# Tuning a minibinder against a DegV family protein

The starting design is an 81-residue minibinder that sits against a DegV family protein from Garciella nitratireducens. Its first strand pairs with the target's N-terminal strand, its second strand runs over a largely hydrophobic surface, and its second helix lays aromatic side chains across the target's sheet.

Target sequence: MVGIEKTRGKKRAMDILINKVPSYAKNIYVHHILNEKEAEEVAKILKKKCPEANILVEEIGPVTGSHLGPYAIGIVYNW

Starting binder sequence: MSVEEAMRRMREQMAEAYRRARREGDFEEDDFLVFSPESPARLGEAMPMAANSEPTPEDIRRYMEEVGRRFRRAFGPDLNQ

The two are predicted to dock like this:
């Protein structure tokens, strides 16, 4: 099953993303398109929320993520 | 379930959810769909997708495959138990 939430505005979407990551997350991958500044801010928040997590921030190329639009940010995690 | 199988299931679920959302068609210009697949293999994903981006289900599958590959490279399959 896939949870789907519709929201207005990029900032609110980012808050929803952060809230999905449990505080006991083990590994967190934050990826972005040309948006390192905001991705690093998300990673700082996640590091505070998930102090034991290994966090990686990485830019994905525009070909791979072009359908997400400029400045997109995504989070993959496990626990 | 293995991490590889969990990622495959998440990819299929994301593509199906996207197709369903597009078929129902009530998006505004600055709306985002935030997907959060449930995974029995202790693996989660959260990704906003702009409603006007127009990706195909195949585009989503390809994207998720690349993200999964990068995650596994960075953290290894032994770290995802």
């Amino acid at each position: 099953m896939v949870g789907i939430e519709k929201t207005r505005g990029k900032k609110r979407a980012m808050d929803i993303l952060i809230n999905k990551v449990p505080s006991y997350a083990k590994n967190i991958y934050v990826h972005h398109i040309l948006n390192e500044k905001e991705a690093e801010e998300v990673a700082k928040i996640l590091k505070k929320k998930c102090p034991e997590a290994n966090i990686l921030v990485e830019e994905i190329g525009p070909v791979t993520g072009s359908h997400l639009g400029p400045y997109a940010i995504g989070i993959v995690y496990n626990w | 379930m293995s991490v590889e199988e969990a990622m495959r299931r998440m990819r299929e679920q994301m593509a199906e959810a996207y197709r369903r959302a597009r078929r129902e068609g009530d998006f505004e210009e600055d709306d985002f769909l935030v997907f959060s697949p449930e995974s029995p293999a202790r693996l989660g994903e959260a990704m906003p997708m702009a409603a006007n981006s127009e990706p195909t289900p195949e585009d989503i599958r390809r994207y998720m495959e690349e993200v999964g590959r990068r995650f596994r490279r960075a953290f290894g399959p032994d770290l995802n138990q």

All structures and changes in binding described here are computed predictions, not measurements. Each variant is built from and compared with the parent sequence, meaning the best design up to that point.

## The first strand and its flanking loops

The first variant combines Asp31Leu and Val67Gly. Binder Asp31, in the first strand, forms salt bridges with target Lys6 and Arg8, while Val67, in the second helix, rests on target Tyr29, His31 and Val76. Per the model, the pair probably lowers affinity, and no reliable bound structure emerges. Leucine cannot pair with a positive charge, and glycine gives up packing while tending to loosen a helix, so either could be responsible.

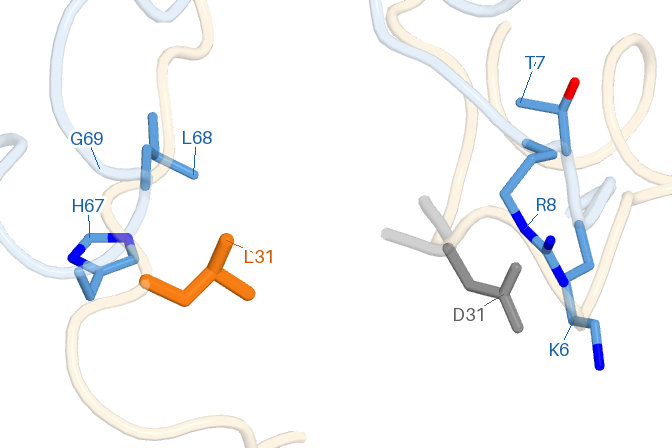
Asp31Leu is overlaid on the parent's pose near target Lys6, Thr7 and Arg8, with the old side chain in gray, the new one in orange and target residues in blue. Each close-up shows one of several predicted models, with close polar atoms joined by dashes; only those that persist from model to model count as bonds in the text.

Next is Asp30Glu, in the loop leading into that strand. Binder Asp30 makes a salt bridge with target Arg8 and a backbone hydrogen bond with target Gly9. Should this substitution be adopted, the target is expected to be held more weakly. The variant's placement is uncertain, but since the charge is unchanged, the extra side-chain length may be what suits this loop poorly.

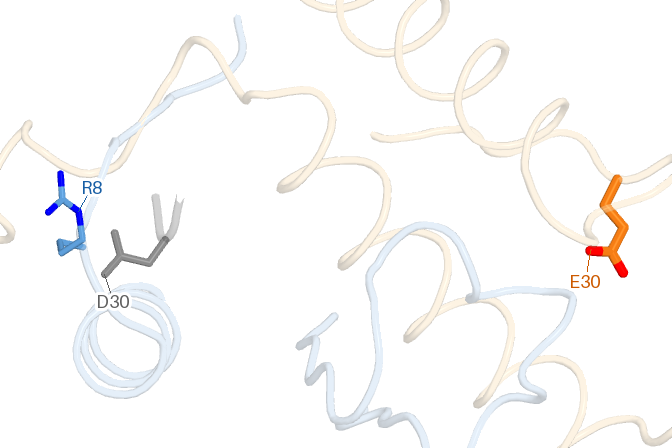
Asp30Glu is superimposed on the parent's pose beside target Arg8.

Asp30Asn changes the same Arg8-facing aspartate, keeping its size and removing its charge. When binding is modelled, the result is a loss relative to the parent sequence, again without a dependable structure. Taken with the glutamate result, this suggests that the position prefers a side chain that is both short and acidic.

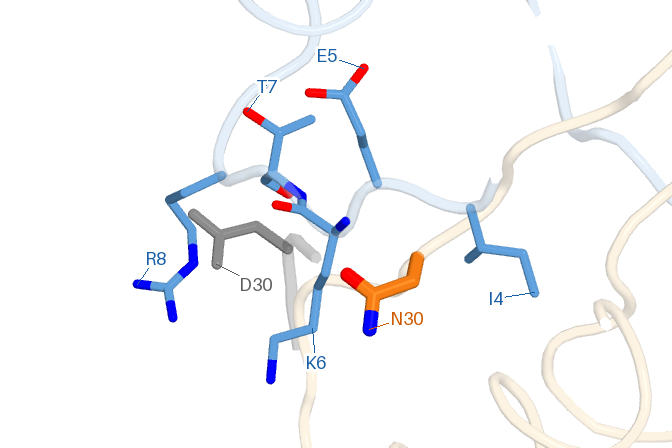
Asp30Asn is overlaid on the parent's pose alongside target residues Ile4 through Arg8.

At the other end of the strand comes Ser36Thr. Binder Ser36 pairs its backbone with target Gly3 and touches target Lys20. The model indicates that threonine probably boosts affinity, and this variant becomes the parent sequence. Thr36 keeps those contacts and adds a hydrogen bond to the Gly3 backbone, and its branched side chain may also favor an extended conformation. Elsewhere, binder Glu45 meets target Val76, while binder Phe35 leaves target Val2. The Asp30 salt bridge disappears too, so that bridge alone is unlikely to explain the preference for aspartate.

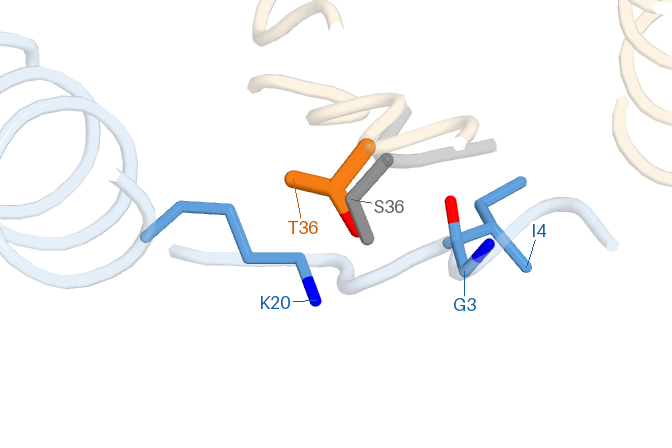
Ser36Thr is shown with target Gly3, Ile4 and Lys20.

Phe32Ile alters a strand residue whose backbone bonds to target Thr7 and which lies against target Gly9, Lys10 and Ala13. With isoleucine adopted, the target is predicted to be held far more weakly. No convincing complex results, but a plausible reading is that a shorter, branched side chain cannot cover the start of the target's helix as a flat ring does.

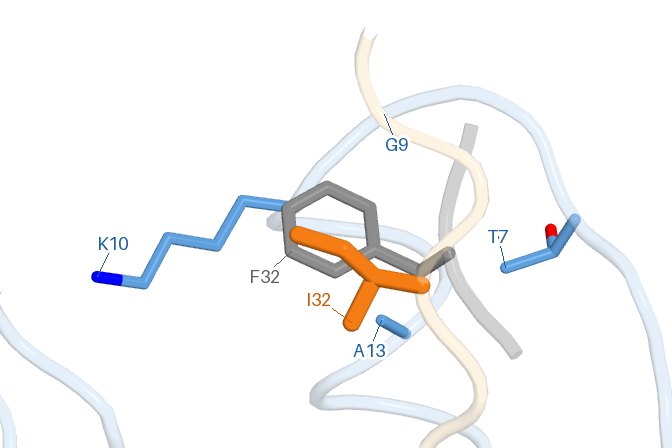
Phe32Ile is laid onto the parent's pose among target Thr7, Gly9, Lys10 and Ala13.

## The second helix and second strand

Tyr63Thr and Phe75Trp arrive together in the second helix. Binder Tyr63 hydrogen-bonds to target His31 and contacts Ile60, His67 and Leu68, while Phe75 sits on target Asn27, Ile28, Tyr29 and Asn54. For this pair, the computed result is a large loss in binding relative to the parent sequence, with no trustworthy pose. Threonine probably lacks the reach of tyrosine, and tryptophan may be too bulky for its site, though their effects cannot be separated.

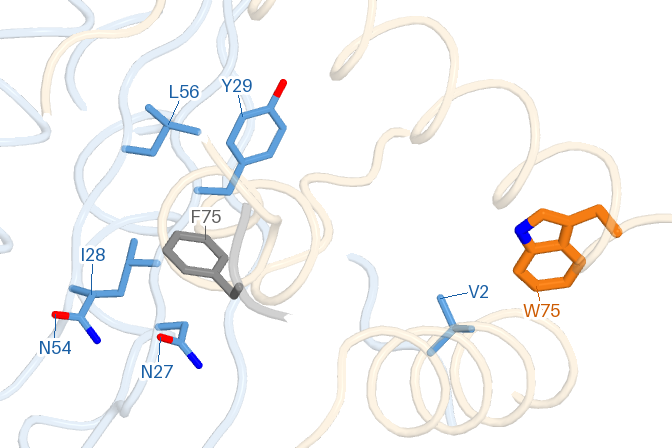
Phe75Trp is overlaid on the parent's pose near target Asn27, Ile28, Tyr29, Asn54 and Leu56.

Another variant pairs Pro48Val with Val67Glu. Binder Pro48, in the second strand, touches target Met14 and Leu17, and Val67 now contacts target His31 and Val76. According to the model, the combination probably reduces affinity, and the binder cannot be placed reliably. Pushing a carboxylate into the site that valine fills could be costly, but this variant does not isolate either substitution.

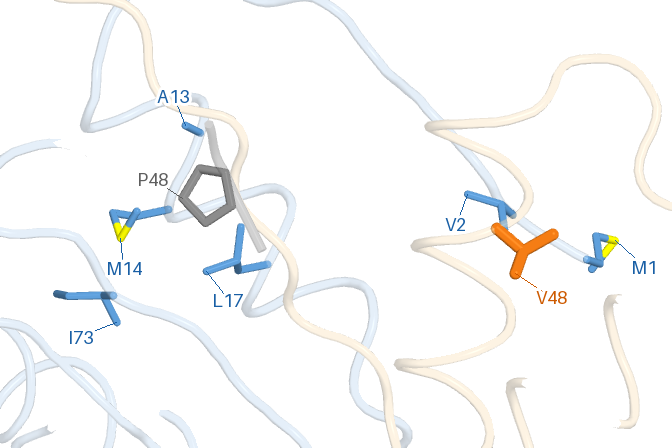
Pro48Val is superimposed on the parent's pose near target Ala13, Met14, Leu17 and Ile73.

Ala46Glu changes a second-strand residue that rests against target Leu17 and pairs its backbone with target Ile75. Should it be adopted, the predicted hold on the target becomes much weaker. There is no dependable structure to inspect, but a long, charged side chain in this hydrophobic spot would probably lose hydration and disturb the strand pairing.

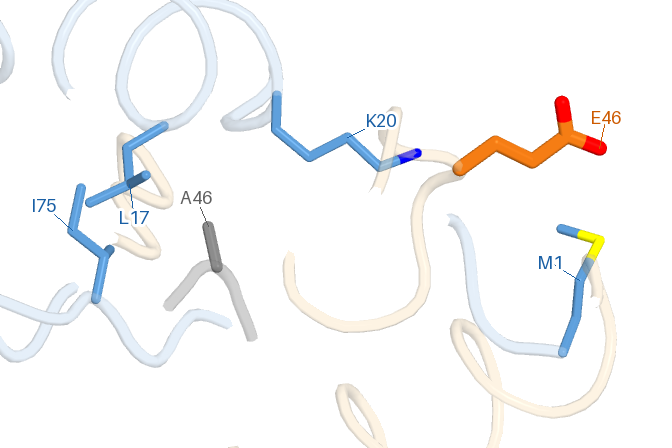
Ala46Glu is laid onto the parent's pose beside target Leu17, Lys20 and Ile75.

Earlier in that strand, Leu43Tyr replaces a leucine that touches target Asn78. Modelled binding comes out about level with the parent sequence, which is retained. Tyr43 contacts target Val76 instead, and binder Val67 picks up target Ile60, while contacts such as the backbone bond between binder Glu38 and target Met1 disappear. The gains and losses may roughly cancel.

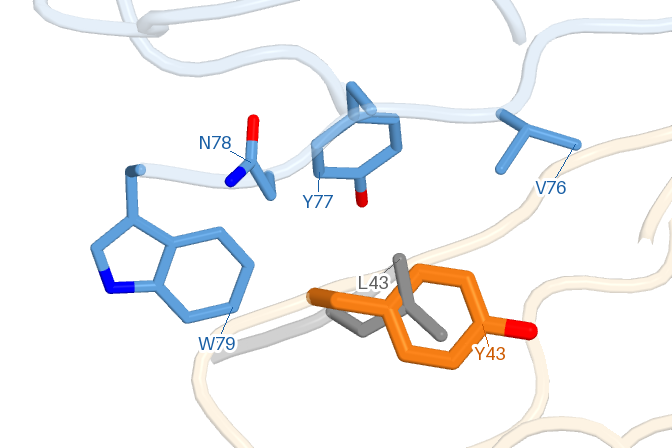
Leu43Tyr is shown with target Val76, Tyr77, Asn78 and Trp79.

## The loops and strands on either side of the interface

Asp26Glu lengthens a binder loop residue that forms a salt bridge with target Lys6. Per the model, this probably lowers affinity, and the bound arrangement is left uncertain. The contacts offer no clear explanation, although, as at position 30, keeping the charge is evidently not enough.

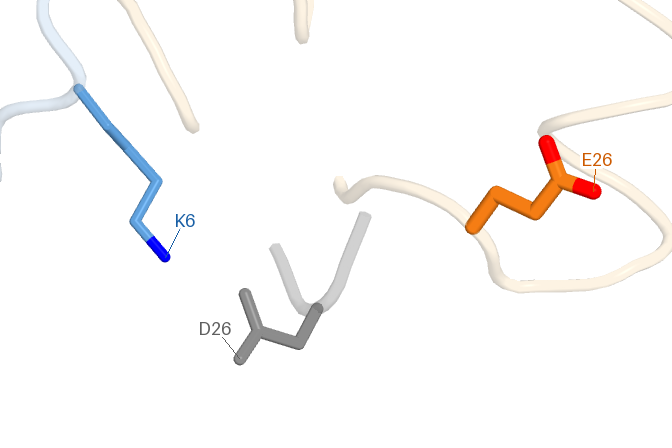
Asp26Glu is overlaid on the parent's pose next to target Lys6.

Asp30Ser and Ser53Ala change separate loops. Binder Asp30 still touches target Arg8 and bonds to the Gly9 backbone, whereas Ser53 only grazes target His67 and Leu68. If both are adopted, the target is expected to be held far more weakly, and the model finds no reliable pose. The earlier results at position 30 make Asp30Ser a suspect, but Ser53Ala is not tested alone and may contribute.

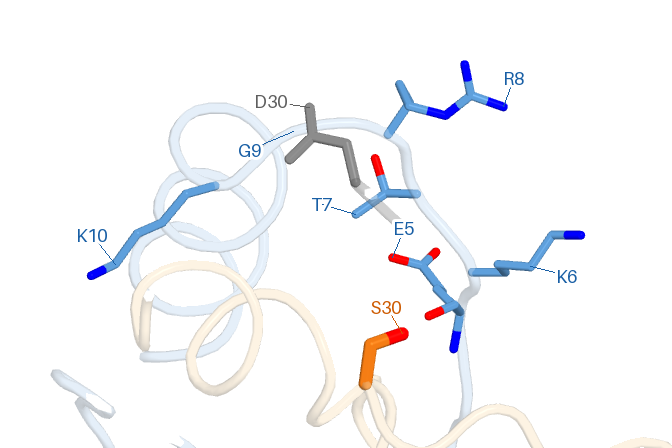
Asp30Ser is superimposed on the parent's pose along target residues Glu5 through Lys10.

Leu43Gln returns to the binder leucine beside target Asn78. Here the binding prediction is a loss relative to the parent sequence, with no well-defined complex. Because tyrosine is tolerated and glutamine is not, the position may need a substantial nonpolar surface more than one particular shape.

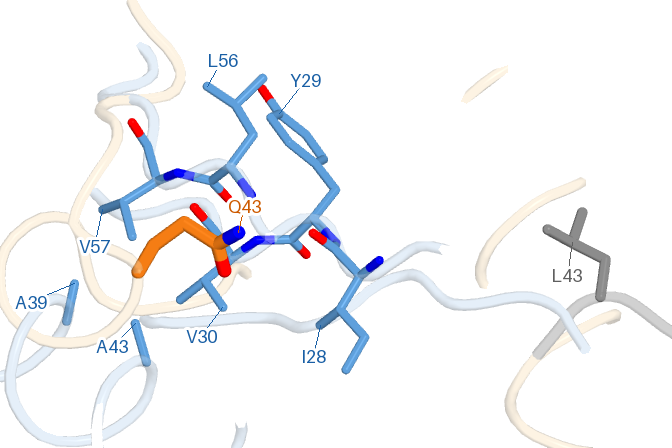
Leu43Gln is overlaid on the parent's pose, with target Ile28, Tyr29, Val30 and Leu56 among the residues drawn.

Asp31Glu and Met49Ile place a substitution in each strand. In the parent sequence, Asp31 forms a salt bridge with target Arg8, and Met49 leans on target Leu68. The model indicates that together they probably boost affinity greatly, and both are carried forward.

The binder shifts on the target, and the new side chains make only glancing contact: Glu31 with target Thr7 and Arg8, and Ile49 with target Leu17, Leu68, Ile73 and Gly74. In the first helix, binder Arg11 gains a salt bridge with target Glu59, and Tyr18 reaches target Ser66 and Pro70. Meanwhile, binder Glu28 and Asp30 lose contacts with target Arg8. The benefit may come from this overall repositioning, and neither substitution can take the credit alone.

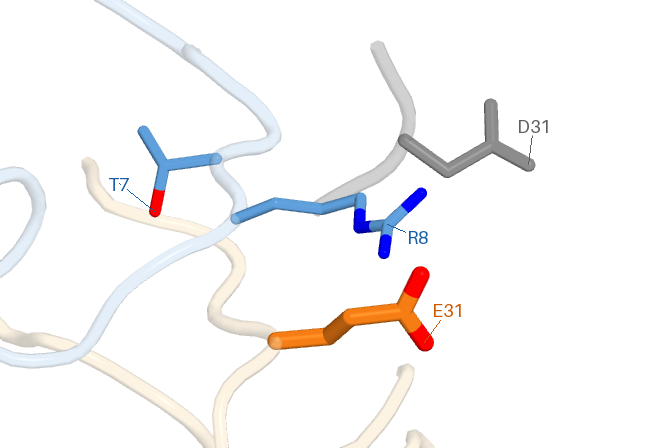
Asp31Glu is shown near target Thr7 and Arg8, with the previous binder laid onto the new pose.

Ala51Met enlarges a small binder loop residue that sits against target Leu68. Should methionine be adopted, the computed hold on the target is far weaker. Met51 finds no stable contact with the target, and the new Arg11 and Tyr18 interactions vanish, despite gains that include binder Glu31 touching target Lys6. The larger side chain may simply not fit where alanine does.

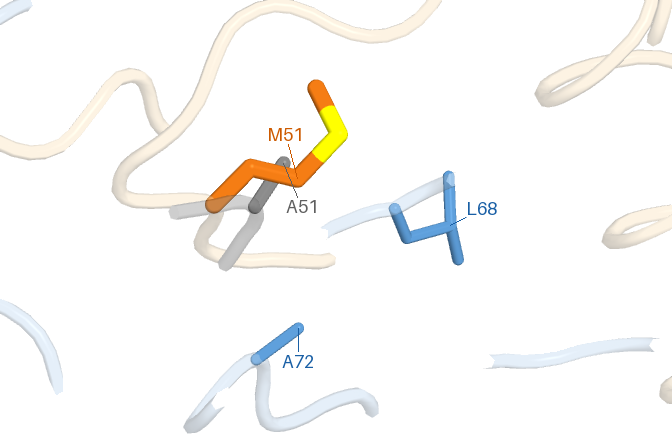
Ala51Met is shown with target Leu68 and Ala72.

Pro48Val now appears alone. In the current parent sequence, Pro48 contacts target Leu17, Lys20, Ile75 and Tyr77, with a backbone hydrogen bond to Ile75. The predicted result is a large gain in binding, and this variant becomes the parent sequence.

The pose shifts again. Val48 nestles against target Ala13, Met14 and Leu17 and pairs its backbone with target Ile73. Binder Met7 and Ala17 gain contacts with target Val76 and Ile4, respectively, while the Arg11 and Tyr18 interactions are lost, so those appear dispensable. Valine favors strands and has the backbone NH that proline lacks, which probably helps the pairing. This points to Val67Glu as the problem in the earlier double variant, although the parent sequence has also changed since then.

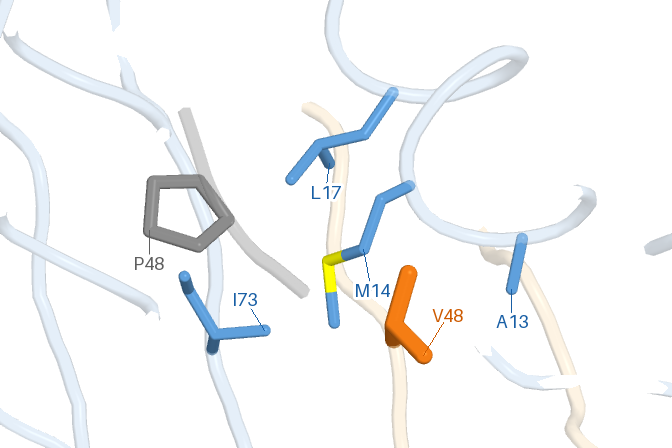
Pro48Val is shown with target Ala13, Met14, Leu17 and Ile73, with the previous binder laid onto the new pose.

## The surface around target His31

Tyr63Ala and Phe75Leu remove aromatic rings from the second helix. Binder Tyr63 hydrogen-bonds to target His31 and contacts Ile33, Ile60 and Leu68, while Phe75 covers target Asn27, Ile28, Tyr29 and Leu56. Per the model, the pair probably lowers affinity sharply. Ala63 retains only Leu68, Leu75 retains only Asn27, and binder Met47 loses target His31. Reduced coverage of the sheet is the likely cause, though the share due to each substitution is unknown.

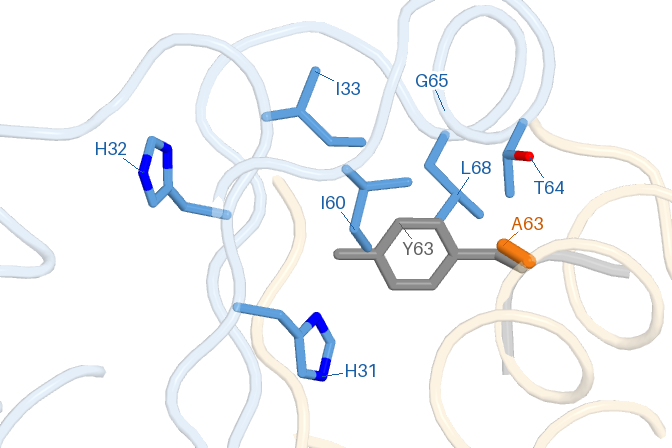
Tyr63Ala is shown with target His31, Ile33, Ile60 and Leu68.

Ala21Val comes with Met47Asn. Binder Ala21, in the first helix, touches target Met1, and Met47, in the second strand, lies against target His31, Leu68 and Gly74. With both adopted, the target is predicted to be held much more weakly. Val21 has no lasting target contact, Asn47 touches Val76 instead of methionine's partners, and binder Arg42 loses its backbone bond to target Trp79. A short amide is probably a poor replacement for methionine, but extra bulk at position 21 could also matter.

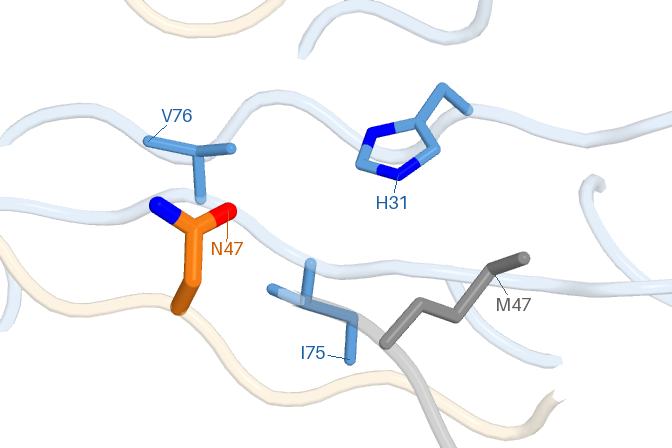
Met47Asn is shown near target His31, Ile75 and Val76, with the previous binder laid onto the new pose.

## The interface as a whole

The best design overall carries Asp31Glu, Ser36Thr, Pro48Val and Met49Ile. It is predicted to bind far better than the starting design, and its interface is modelled with confidence.

Final binder sequence: MSVEEAMRRMREQMAEAYRRARREGDFEEDEFLVFTPESPARLGEAMVIAANSEPTPEDIRRYMEEVGRRFRRAFGPDLNQ

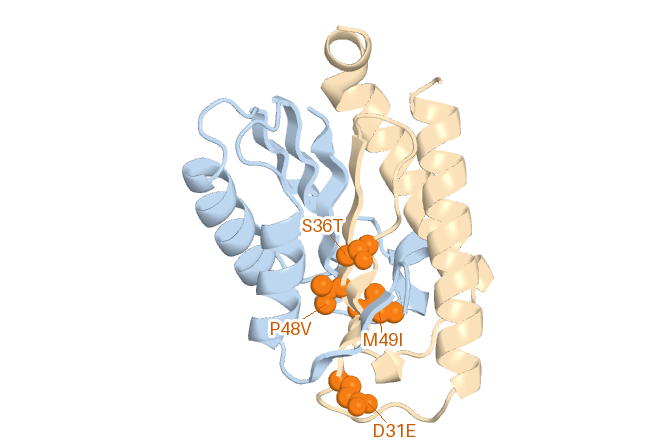
The final complex is shown with the target in pale blue, the binder in pale orange and the side chains that differ from the start as orange spheres.

The predictions favor a binder that pairs its backbone with both terminal strands of the target. Along the N-terminal one, they favor an aromatic ring at binder position 32, threonine at 36 and an acidic residue at 31, where the final glutamate bridges to target Lys6 and Arg8. Aspartate is preferred at binder positions 26 and 30. Along the C-terminal strand, they favor nonpolar binder residues: a small Ala46, a long Met47 and a branched Val48, with leucine or tyrosine at 43. Ile49 is supported only in combination with Glu31.

Across the target's sheet, the modelled interface rests on binder Tyr63, Val67, Phe71 and Phe75, with Arg70 bridging to target Glu58, although positions 70 and 71 are never varied. The predictions argue against charge at binder position 46, glutamine at 43, bulk at 51 and isoleucine in place of Phe32. On the less direct evidence of paired substitutions, they also discourage shrinking Tyr63, resizing Phe75, or giving up the hydrophobic side chains at 47 and 67.